# Varying a nanobody against an Mce-associated membrane protein

The target is an Mce-associated membrane protein from Amycolatopsis: MKAMTRIAAFLAAVATASAAWFGYSWWDASNDDGVARATVREEALQVGRQAVAALTTLDYRQAEQGYQNWLNLSGGALHDELARDREGGLGRIGQAKTVTTGRVVDAAVTEVDSGGGTAEVIASVELEVRPEGGEAVTKHNRFRAGLNRTPDGWRVTSLGQVPVTDTGKR

The starting nanobody, numbered sequentially along its chain: EVQLVESGGGLVQPGRSLTLSCAASGSASVFTADGWYRQAPGKQRELVAAIDGVFTIYADSVKGRFTISRDNAKNSIYLQMNSLRPEDTALYYCARDDFFFPPHDYWGQGTQVTVSS

Structure prediction before any mutation:
């Protein structure tokens, strides 16, 4: 009886110490970088939502202004590709003659660099595509956006569709 | 209109490698996702790998063995398939999803890959 009581007390003490160690480690990691990372995460989420909506929105009747807005929102590789393809892109917009409106239904920050300089956002977007003289068609897409923090604010440096795992859709 | 033409399929032994190529008649934009899908007899078509800008995705069954890449200068999409298994036997399709100008999905006719002794 007493030997079992001492063994049980020892095991309880080890379990208590382990729980305290994990709780302290979790608290310490959360406290120092967690507040700063949570603030950056909130900024990235807000900017990511607005930027993804803007990057999936274009009125062909305002194509040059819309394209310039895309350039202003973008940085790095995305900006350079948009700039390189400007003439071709404006031509395709003029031929398509659609008004597309992107509305972010839901979004989440999936990564934030420990230094707070980059972030990744995934957003579910409802696209309303209205051809000239026609009825709107609604599409649902998921996008992944990479963001870099600059002195002038966040910029979207990459944008890509996240494939739906449903077979036959792609 | 974009056309996609696959090539590089064939009969290979298990453990060997094969490279699939997809020639696209139009260039990718920032709004273009390209991918490889496969369909084995009696099974549904499944995503193998996709590439969109810097992002890539792979099916769990091919991770570490297959690599997708895209060469925009050649308007080509590639699938490097290493350590091939009999389970990889399927008709492989190249696909392109332009989501904006106007939204449209393009599919190739497919190239057969058969992995057998």
């Amino acid at each position: 009886m007493k030997a079992m009581t001492r063994i049980a007390a020892f095991l309880a003490a080890v379990a208590t110490a382990s729980a305290a160690w994990f709780g302290y480690s979790w608290w310490d990691a959360s406290n120092d970088d967690g507040v700063a990372r949570a603030t950056v995460r909130e900024e990235a989420l807000q900017v990511g939502r607005q930027a993804v909506a803007a990057l999936t929105t274009l009125d062909y009747r305002q194509a040059e202004q819309g394209y310039q807005n895309w350039l202003n929102l973008s940085g790095g590789a995305l900006h350079d590709e948009l700039a390189r393809d400007r003439e071709g892109g404006l031509g395709r917009i003029g031929q398509a003659k659609t008004v597309t409106t992107g509305r972010v239904v839901d979004a989440a920050v999936t990564e934030v660099d420990s230094g707070g300089g980059t972030a990744e956002v995934i957003a579910s977007v409802e696209l309303e595509v209205r051809p000239e003289g026609g009825e709107a068609v609604t599409k649902h897409n998921r996008f992944r956006a990479g963001l870099n923090r600059t002195p002038d604010g966040w910029r979207v440096t990459s944008l890509g569709q996240v494939p739906v795992t449903d077979t036959g859709k792609r | 209109e974009v056309q996609l033409v696959e090539s590089g399929g064939g009969l290979v032994q298990p453990g060997r490698s094969l490279t699939l190529s997809c020639a696209a008649s139009g260039s990718a934009s920032v709004f273009t996702a390209d991918g490889w899908y496969r369909q084995a007899p009696g099974k549904q078509r499944e995503l193998v790998a996709a590439i969109d800008g810097v992002f890539t995705i792979y099916a769990d069954s091919v991770k570490g063995r297959f690599t997708i890449s895209r060469d925009n200068a050649k308007n080509s999409i590639y699938l490097q398939m290493n350590s091939l298994r009999p389970e990889d036997t399927a008709l492989y399709y190249c696909a392109r999803d332009d989501f904006f100008f106007p939204p449209h999905d393009y599919w190739g006719q497919g190239t057969q890959v058969t992995v057998s002794s």

All structures and binding outcomes here are computed predictions, and none has been measured.

1. The first change is I57D in the binder's CDR2, where isoleucine rests against target Pro163. The result is a far better predicted binder and becomes the running best. Asp57 keeps the proline contact and adds a salt bridge to target Arg144, so a polar group probably suits this spot better than pure hydrocarbon.

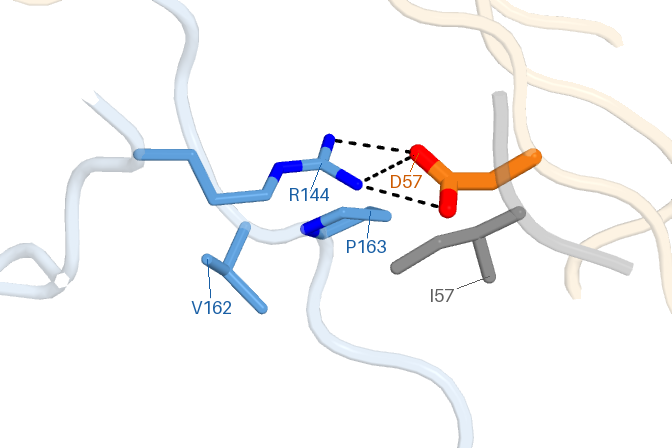
I57D beside target Arg144, Val162 and Pro163, with the old side chain gray, the new one orange and target residues blue. Only one of the repeated predictions is pictured each time, with dashes for its possible hydrogen bonds; only those that persist from model to model count as bonds in the text.

2. This step pairs F55Y with F100L. Binder Phe55 lies across target strand residues Arg144, Ser158, Leu159 and Gly160, while Phe100 in CDR3 meets target Thr56, Thr57, Leu58, Trp70 and Thr100. The pair is predicted to weaken binding and is dropped. Tyr55 hydrogen bonds to target Ser158 and the Gly146 backbone but loses Leu159, and Leu100 retains only Thr56. Lost packing at either position could be responsible.

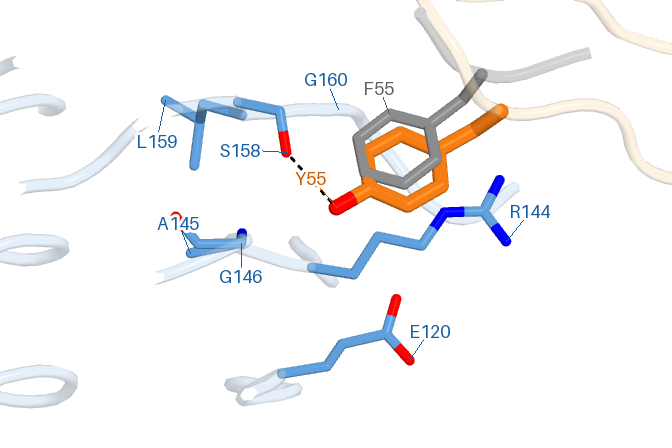
F55Y among target Arg144, Gly146, Ser158, Leu159 and Gly160.

3. Next come V30I and F100V. Val30 in CDR1 touches target helix residues Leu78, Glu81 and Leu82, and Phe100 occupies its site by target Leu58 and Trp70. This variant is a poorer predicted binder and is set aside. Ile30 loses Leu78, Val100 reaches only Trp70, and the nanobody shifts, taking its Leu47 and Ala50 off target Pro163. Either change might have unseated it.

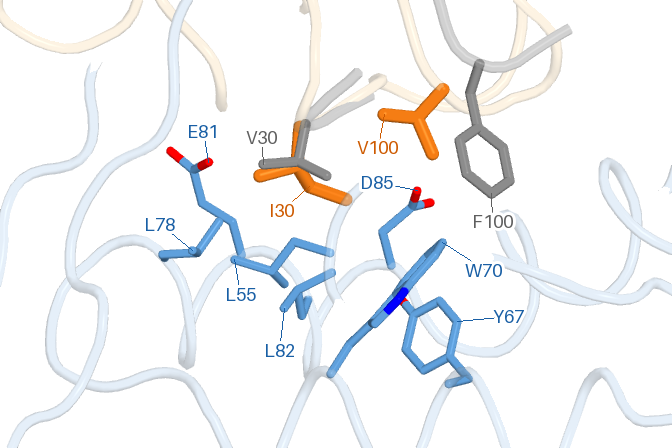
V30I and F100V with target Trp70, Leu78, Glu81 and Leu82.

4. D52S alters a CDR2 aspartate that sits against target Gly160 and hydrogen bonds to the backbone of Gln161. It is predicted to strengthen binding and joins the running best. Ser52 preserves both interactions and also packs against Gln161. A small hydroxyl probably supplies the bond without the cost of partly burying a charge.

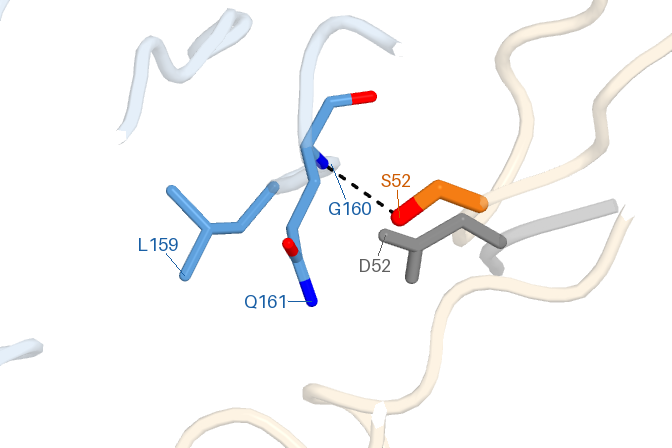
D52S next to target Leu159, Gly160 and Gln161.

5. P102S replaces a CDR3 proline that only grazes target Thr98. The variant is a better predicted binder, so serine is carried forward. Ser102 itself makes little contact, but binder Asp97 gains a hydrogen bond to target Asn141, the Phe100 backbone gains one to Thr98, and binder Phe31 meets target Leu82. Removing proline's rigid ring may let the loop settle more comfortably.

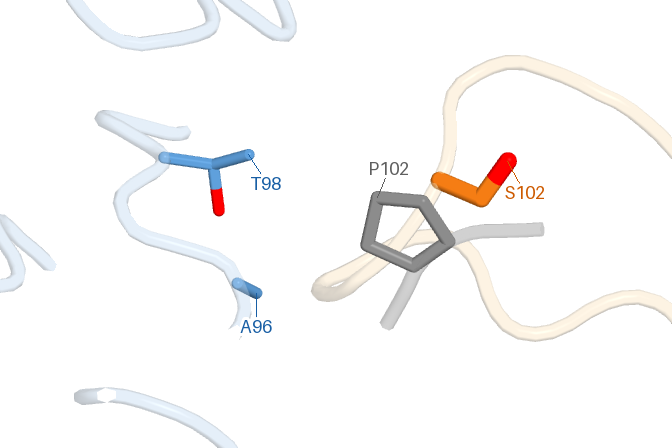
P102S near target Ala96 and Thr98.

6. F99E puts an acid in place of the CDR3 ring that contacts target Thr56, Leu127, Phe143 and Gln161. Predicted binding weakens, and Phe99 stays. Glu99 leaves those partners for a salt bridge with target Arg92, while binder Asp105 loses its bridge to target Lys139. The new charge pair apparently cannot replace a ring in a largely hydrophobic site.

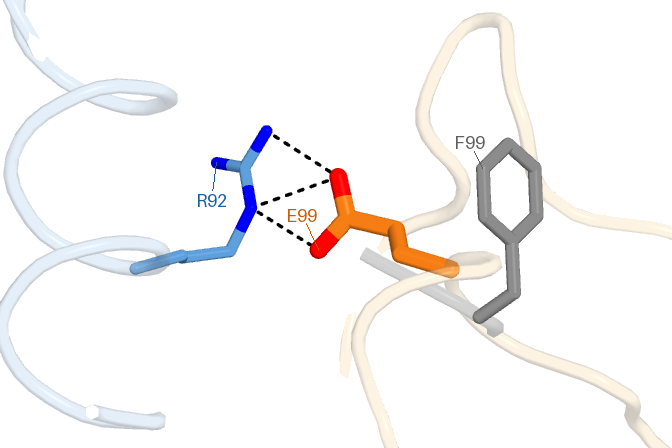
F99E and target Arg92, with the old binder laid onto the new pose.

7. D57Y exchanges the aspartate that pairs with target Arg144 and touches Pro163. Predicted binding is about the same, and the running best keeps Asp57. Tyrosine gives up the salt bridge but lies against target Val162 as well as Pro163. Broader packing may compensate, which suggests that the bridge is not essential.

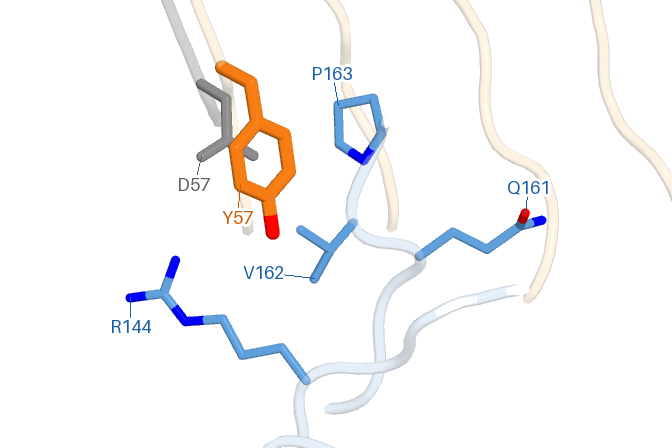
D57Y alongside target Arg144, Val162 and Pro163.

8. F55L shrinks the binder side chain that spans target Arg144, Ser158, Leu159 and Gly160. This gives a poorer predicted binder and is not kept. Leu55 no longer reaches Ser158 or Leu159, and binder Asp57 loses its salt bridge. The flat ring seems to cover these strands better, and may also help position Arg144.

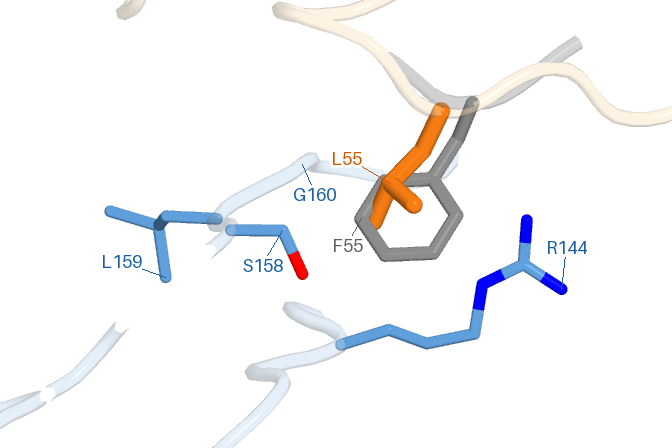
F55L over target Arg144, Ser158, Leu159 and Gly160.

9. S27I and F100L arrive together. Ser27 in CDR1 just brushes target Arg92, while Phe100 contacts target Thr56, Thr57, Leu58, Trp70 and Thr100 and bonds through its backbone to Thr98. The pair is predicted to strengthen binding, and both enter the running best. Ile27 finds no lasting partner. Leu100 keeps all that packing except Thr57, and its backbone now bonds to Thr100. Leucine appears better seated than in step 2, though neither change can be credited alone.

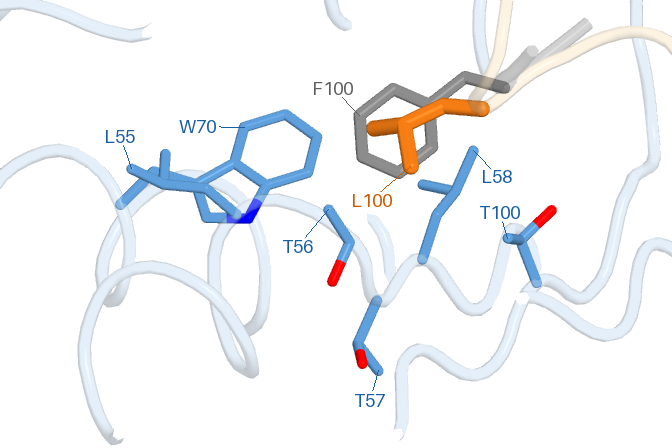
F100L amid target Thr56, Thr57, Leu58, Trp70 and Thr100.

10. D57E lengthens the binder acid that lies by target Arg144 and Pro163. The result is a poorer predicted binder, so aspartate remains. Glu57 still touches the proline but forms no salt bridge. Its extra carbon probably misplaces the charge without offering the packing that tyrosine did.

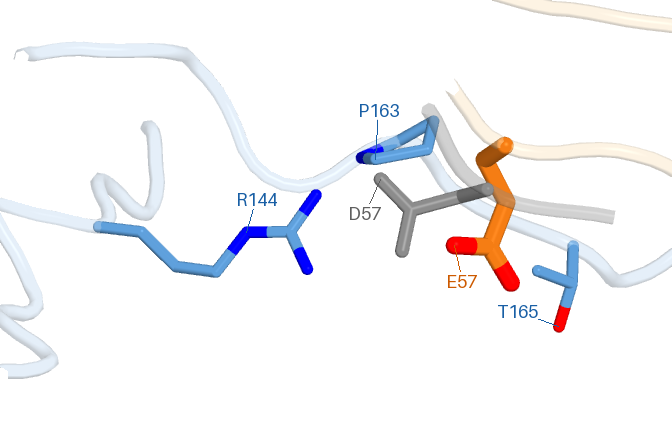
D57E with target Arg144, Pro163 and Thr165.

11. L100S swaps out the leucine nestled against target Thr56, Leu58, Trp70 and Thr100. Predicted binding hardly moves, and Leu100 is retained. Serine loses Trp70 but hydrogen bonds to the Thr56 backbone, and its own backbone stays bonded to Thr100. The added polar contact may offset the smaller hydrophobic surface.

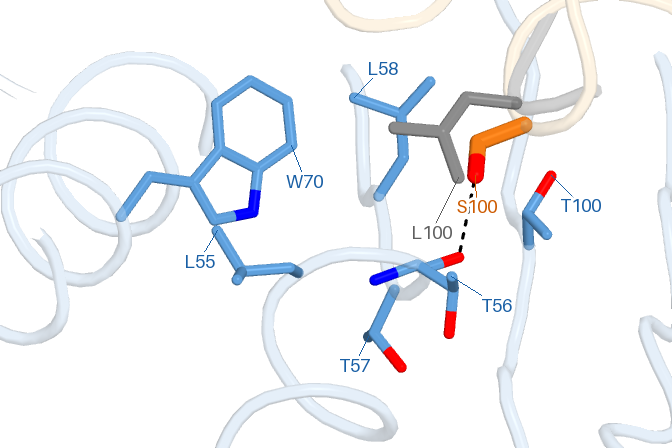
L100S among target Thr56, Leu58, Trp70 and Thr100.

12. V54W enlarges a CDR2 residue that scarcely reaches target Ser158. The variant is a comparable predicted binder and is not adopted. Trp54 spreads over target Ala77, Leu78, Glu81 and Ser158. The contacts do not explain why this extra packing brings no gain.

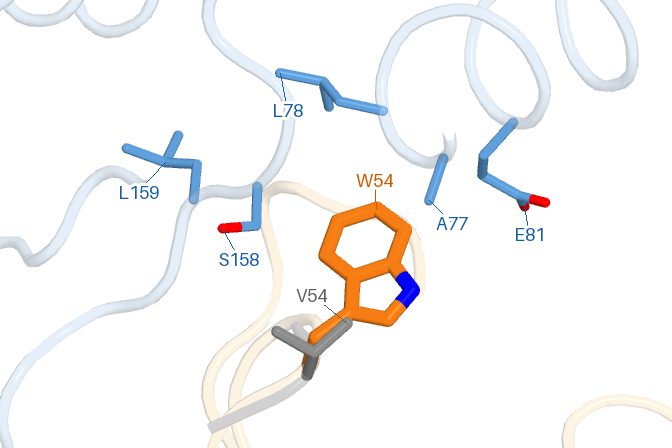
V54W beside target Ala77, Leu78, Glu81 and Ser158.

13. S102D adds a charge where the binder's backbone now hydrogen bonds to target Lys139. The prediction is essentially unchanged, and serine stays. Asp102 makes the same backbone bond, fitting the idea that the main chain matters more here than the side chain.

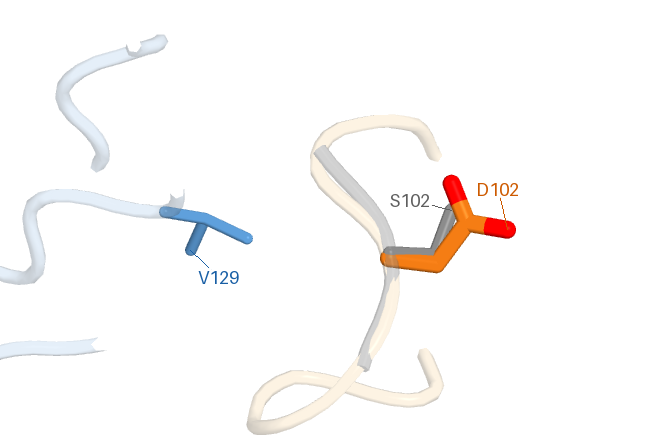
S102D near target Val129.

14. This step combines D57N and F99W. Binder Asp57 contacts target Arg144 and Pro163, and Phe99 rests on target Leu127, Phe143 and Gln161. Predicted binding holds level, so neither is carried forward. Asn57 loses the salt bridge, while Trp99 adds packing with target Thr56 and Leu159 and a hydrogen bond to the target's Leu55 backbone. A loss and a gain may cancel, or both changes may be neutral.

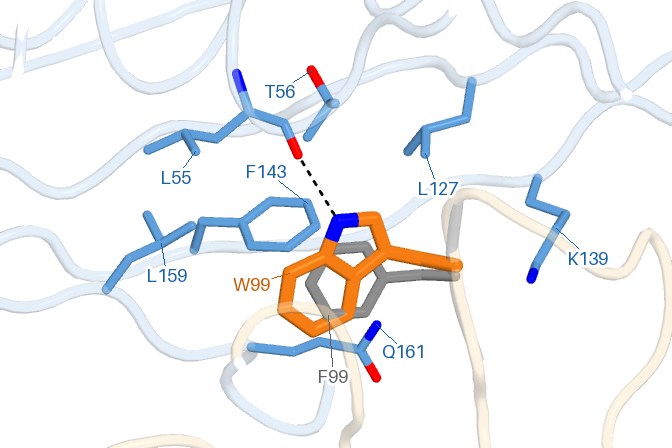
F99W with target Leu55, Thr56, Leu127, Phe143, Leu159 and Gln161.

15. F101W widens the CDR3 ring that touches target Leu58, Ile93 and Ala96. It yields a similar predicted binder, leaving the running best as it is. Trp101 keeps a backbone bond to target Thr98 and contact with Leu58 and Ala96, but loses Ile93. The larger ring seems to find nothing more to grip.

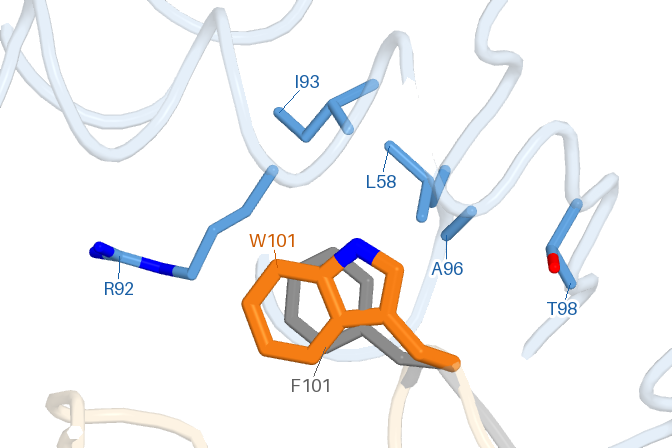
F101W by target Leu58, Ile93, Ala96 and Thr98.

16. A50I adds bulk to a CDR2 alanine facing target Pro163. There is little effect on predicted binding, and alanine remains. Ile50 touches the same proline and gains no other partner, so a methyl group appears sufficient.

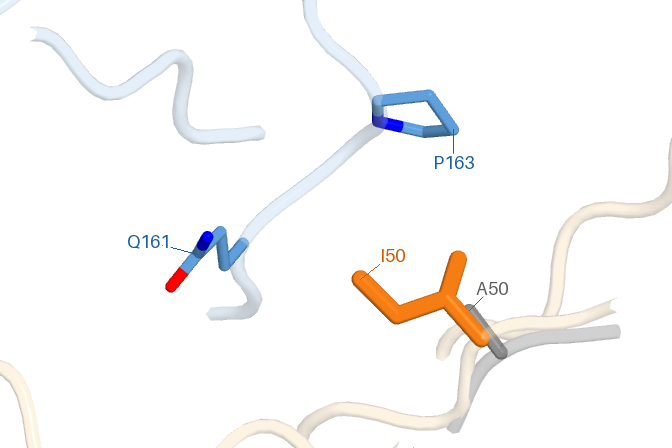
A50I next to target Gln161 and Pro163.

17. S52W is paired with F99E. Binder Ser52 touches target Gly160 and Gln161 and bonds to the latter's backbone, while Phe99 meets target Leu127, Phe143 and Gln161. The combination is a far poorer predicted binder and is discarded. Trp52 loses the hydrogen bond, and Glu99 loses Phe143, although it bonds to target Asn141 and Gln161. Step 6 makes the glutamate a likely contributor, but crowding by tryptophan may add to the cost.

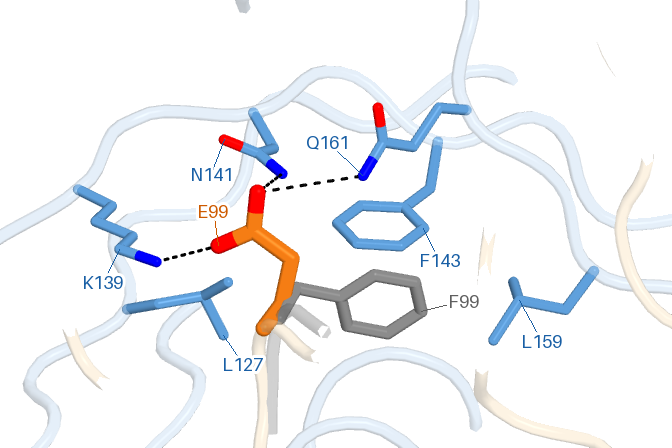
F99E among target Leu127, Asn141, Phe143 and Gln161.

18. G53D gives a side chain to a CDR2 glycine in faint contact with target Leu159. It is predicted to weaken binding sharply, and glycine stays. Asp53 ends up near the like charge of target Glu81, and the nanobody moves, separating its Ala50 from target Pro163 and its Ser52 from Gly160. Repulsion is a plausible cause, as is the loss of glycine's backbone freedom.

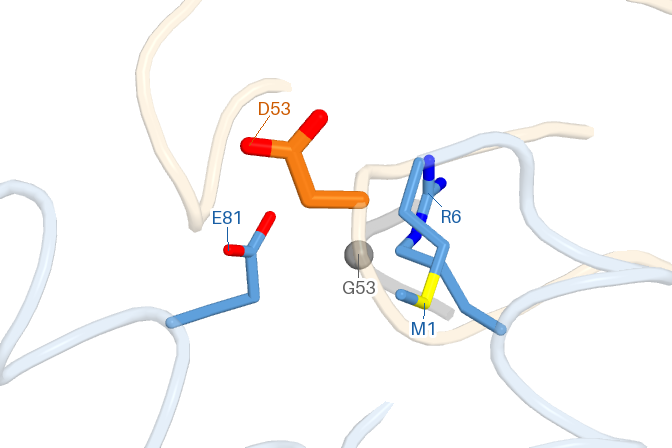
G53D with target Met1, Arg6 and Glu81, the old binder laid onto the new pose.

The best design overall comes from step 9 and carries S27I, D52S, I57D, F100L and P102S. It is a far better predicted binder than the start, with a confidently modelled interface.

Its sequence is: EVQLVESGGGLVQPGRSLTLSCAASGIASVFTADGWYRQAPGKQRELVAAISGVFTDYADSVKGRFTISRDNAKNSIYLQMNSLRPEDTALYYCARDDFLFSPHDYWGQGTQVTVSS

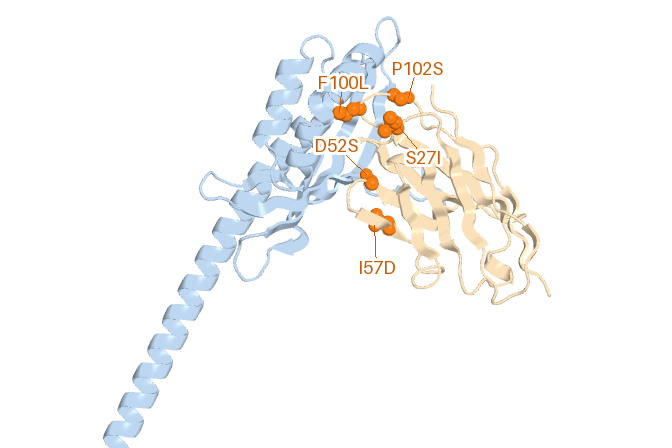
The final complex, with the target pale blue, the binder pale orange and side chains that differ from the start as orange spheres.

Against this target, the predictions favor a CDR2 that fits closely along the stretch from Ser158 to Pro163. That means a small hydrogen-bonding serine at binder position 52, glycine at 53 and phenylalanine at 55. At 57, aspartate pairs with target Arg144 and tyrosine does about as well, whereas isoleucine and glutamate fall short. In CDR1, Val30 and Phe31 provide hydrophobic cover for the target's helices around Trp70, Leu78 and Leu82.

In CDR3, the predictions favor an aromatic residue at 99 against target Leu127 and Phe143. Position 100 accepts leucine or serine, both bonding through their backbone to target Thr100, and either phenylalanine or tryptophan serves at 101 against target Leu58 and Ala96. Position 102 does better with serine than proline and tolerates aspartate. Extra bulk at 50 or 54 brings no predicted benefit. The main things to avoid are an acid at 53 or 99 and the loss of the ring at 55.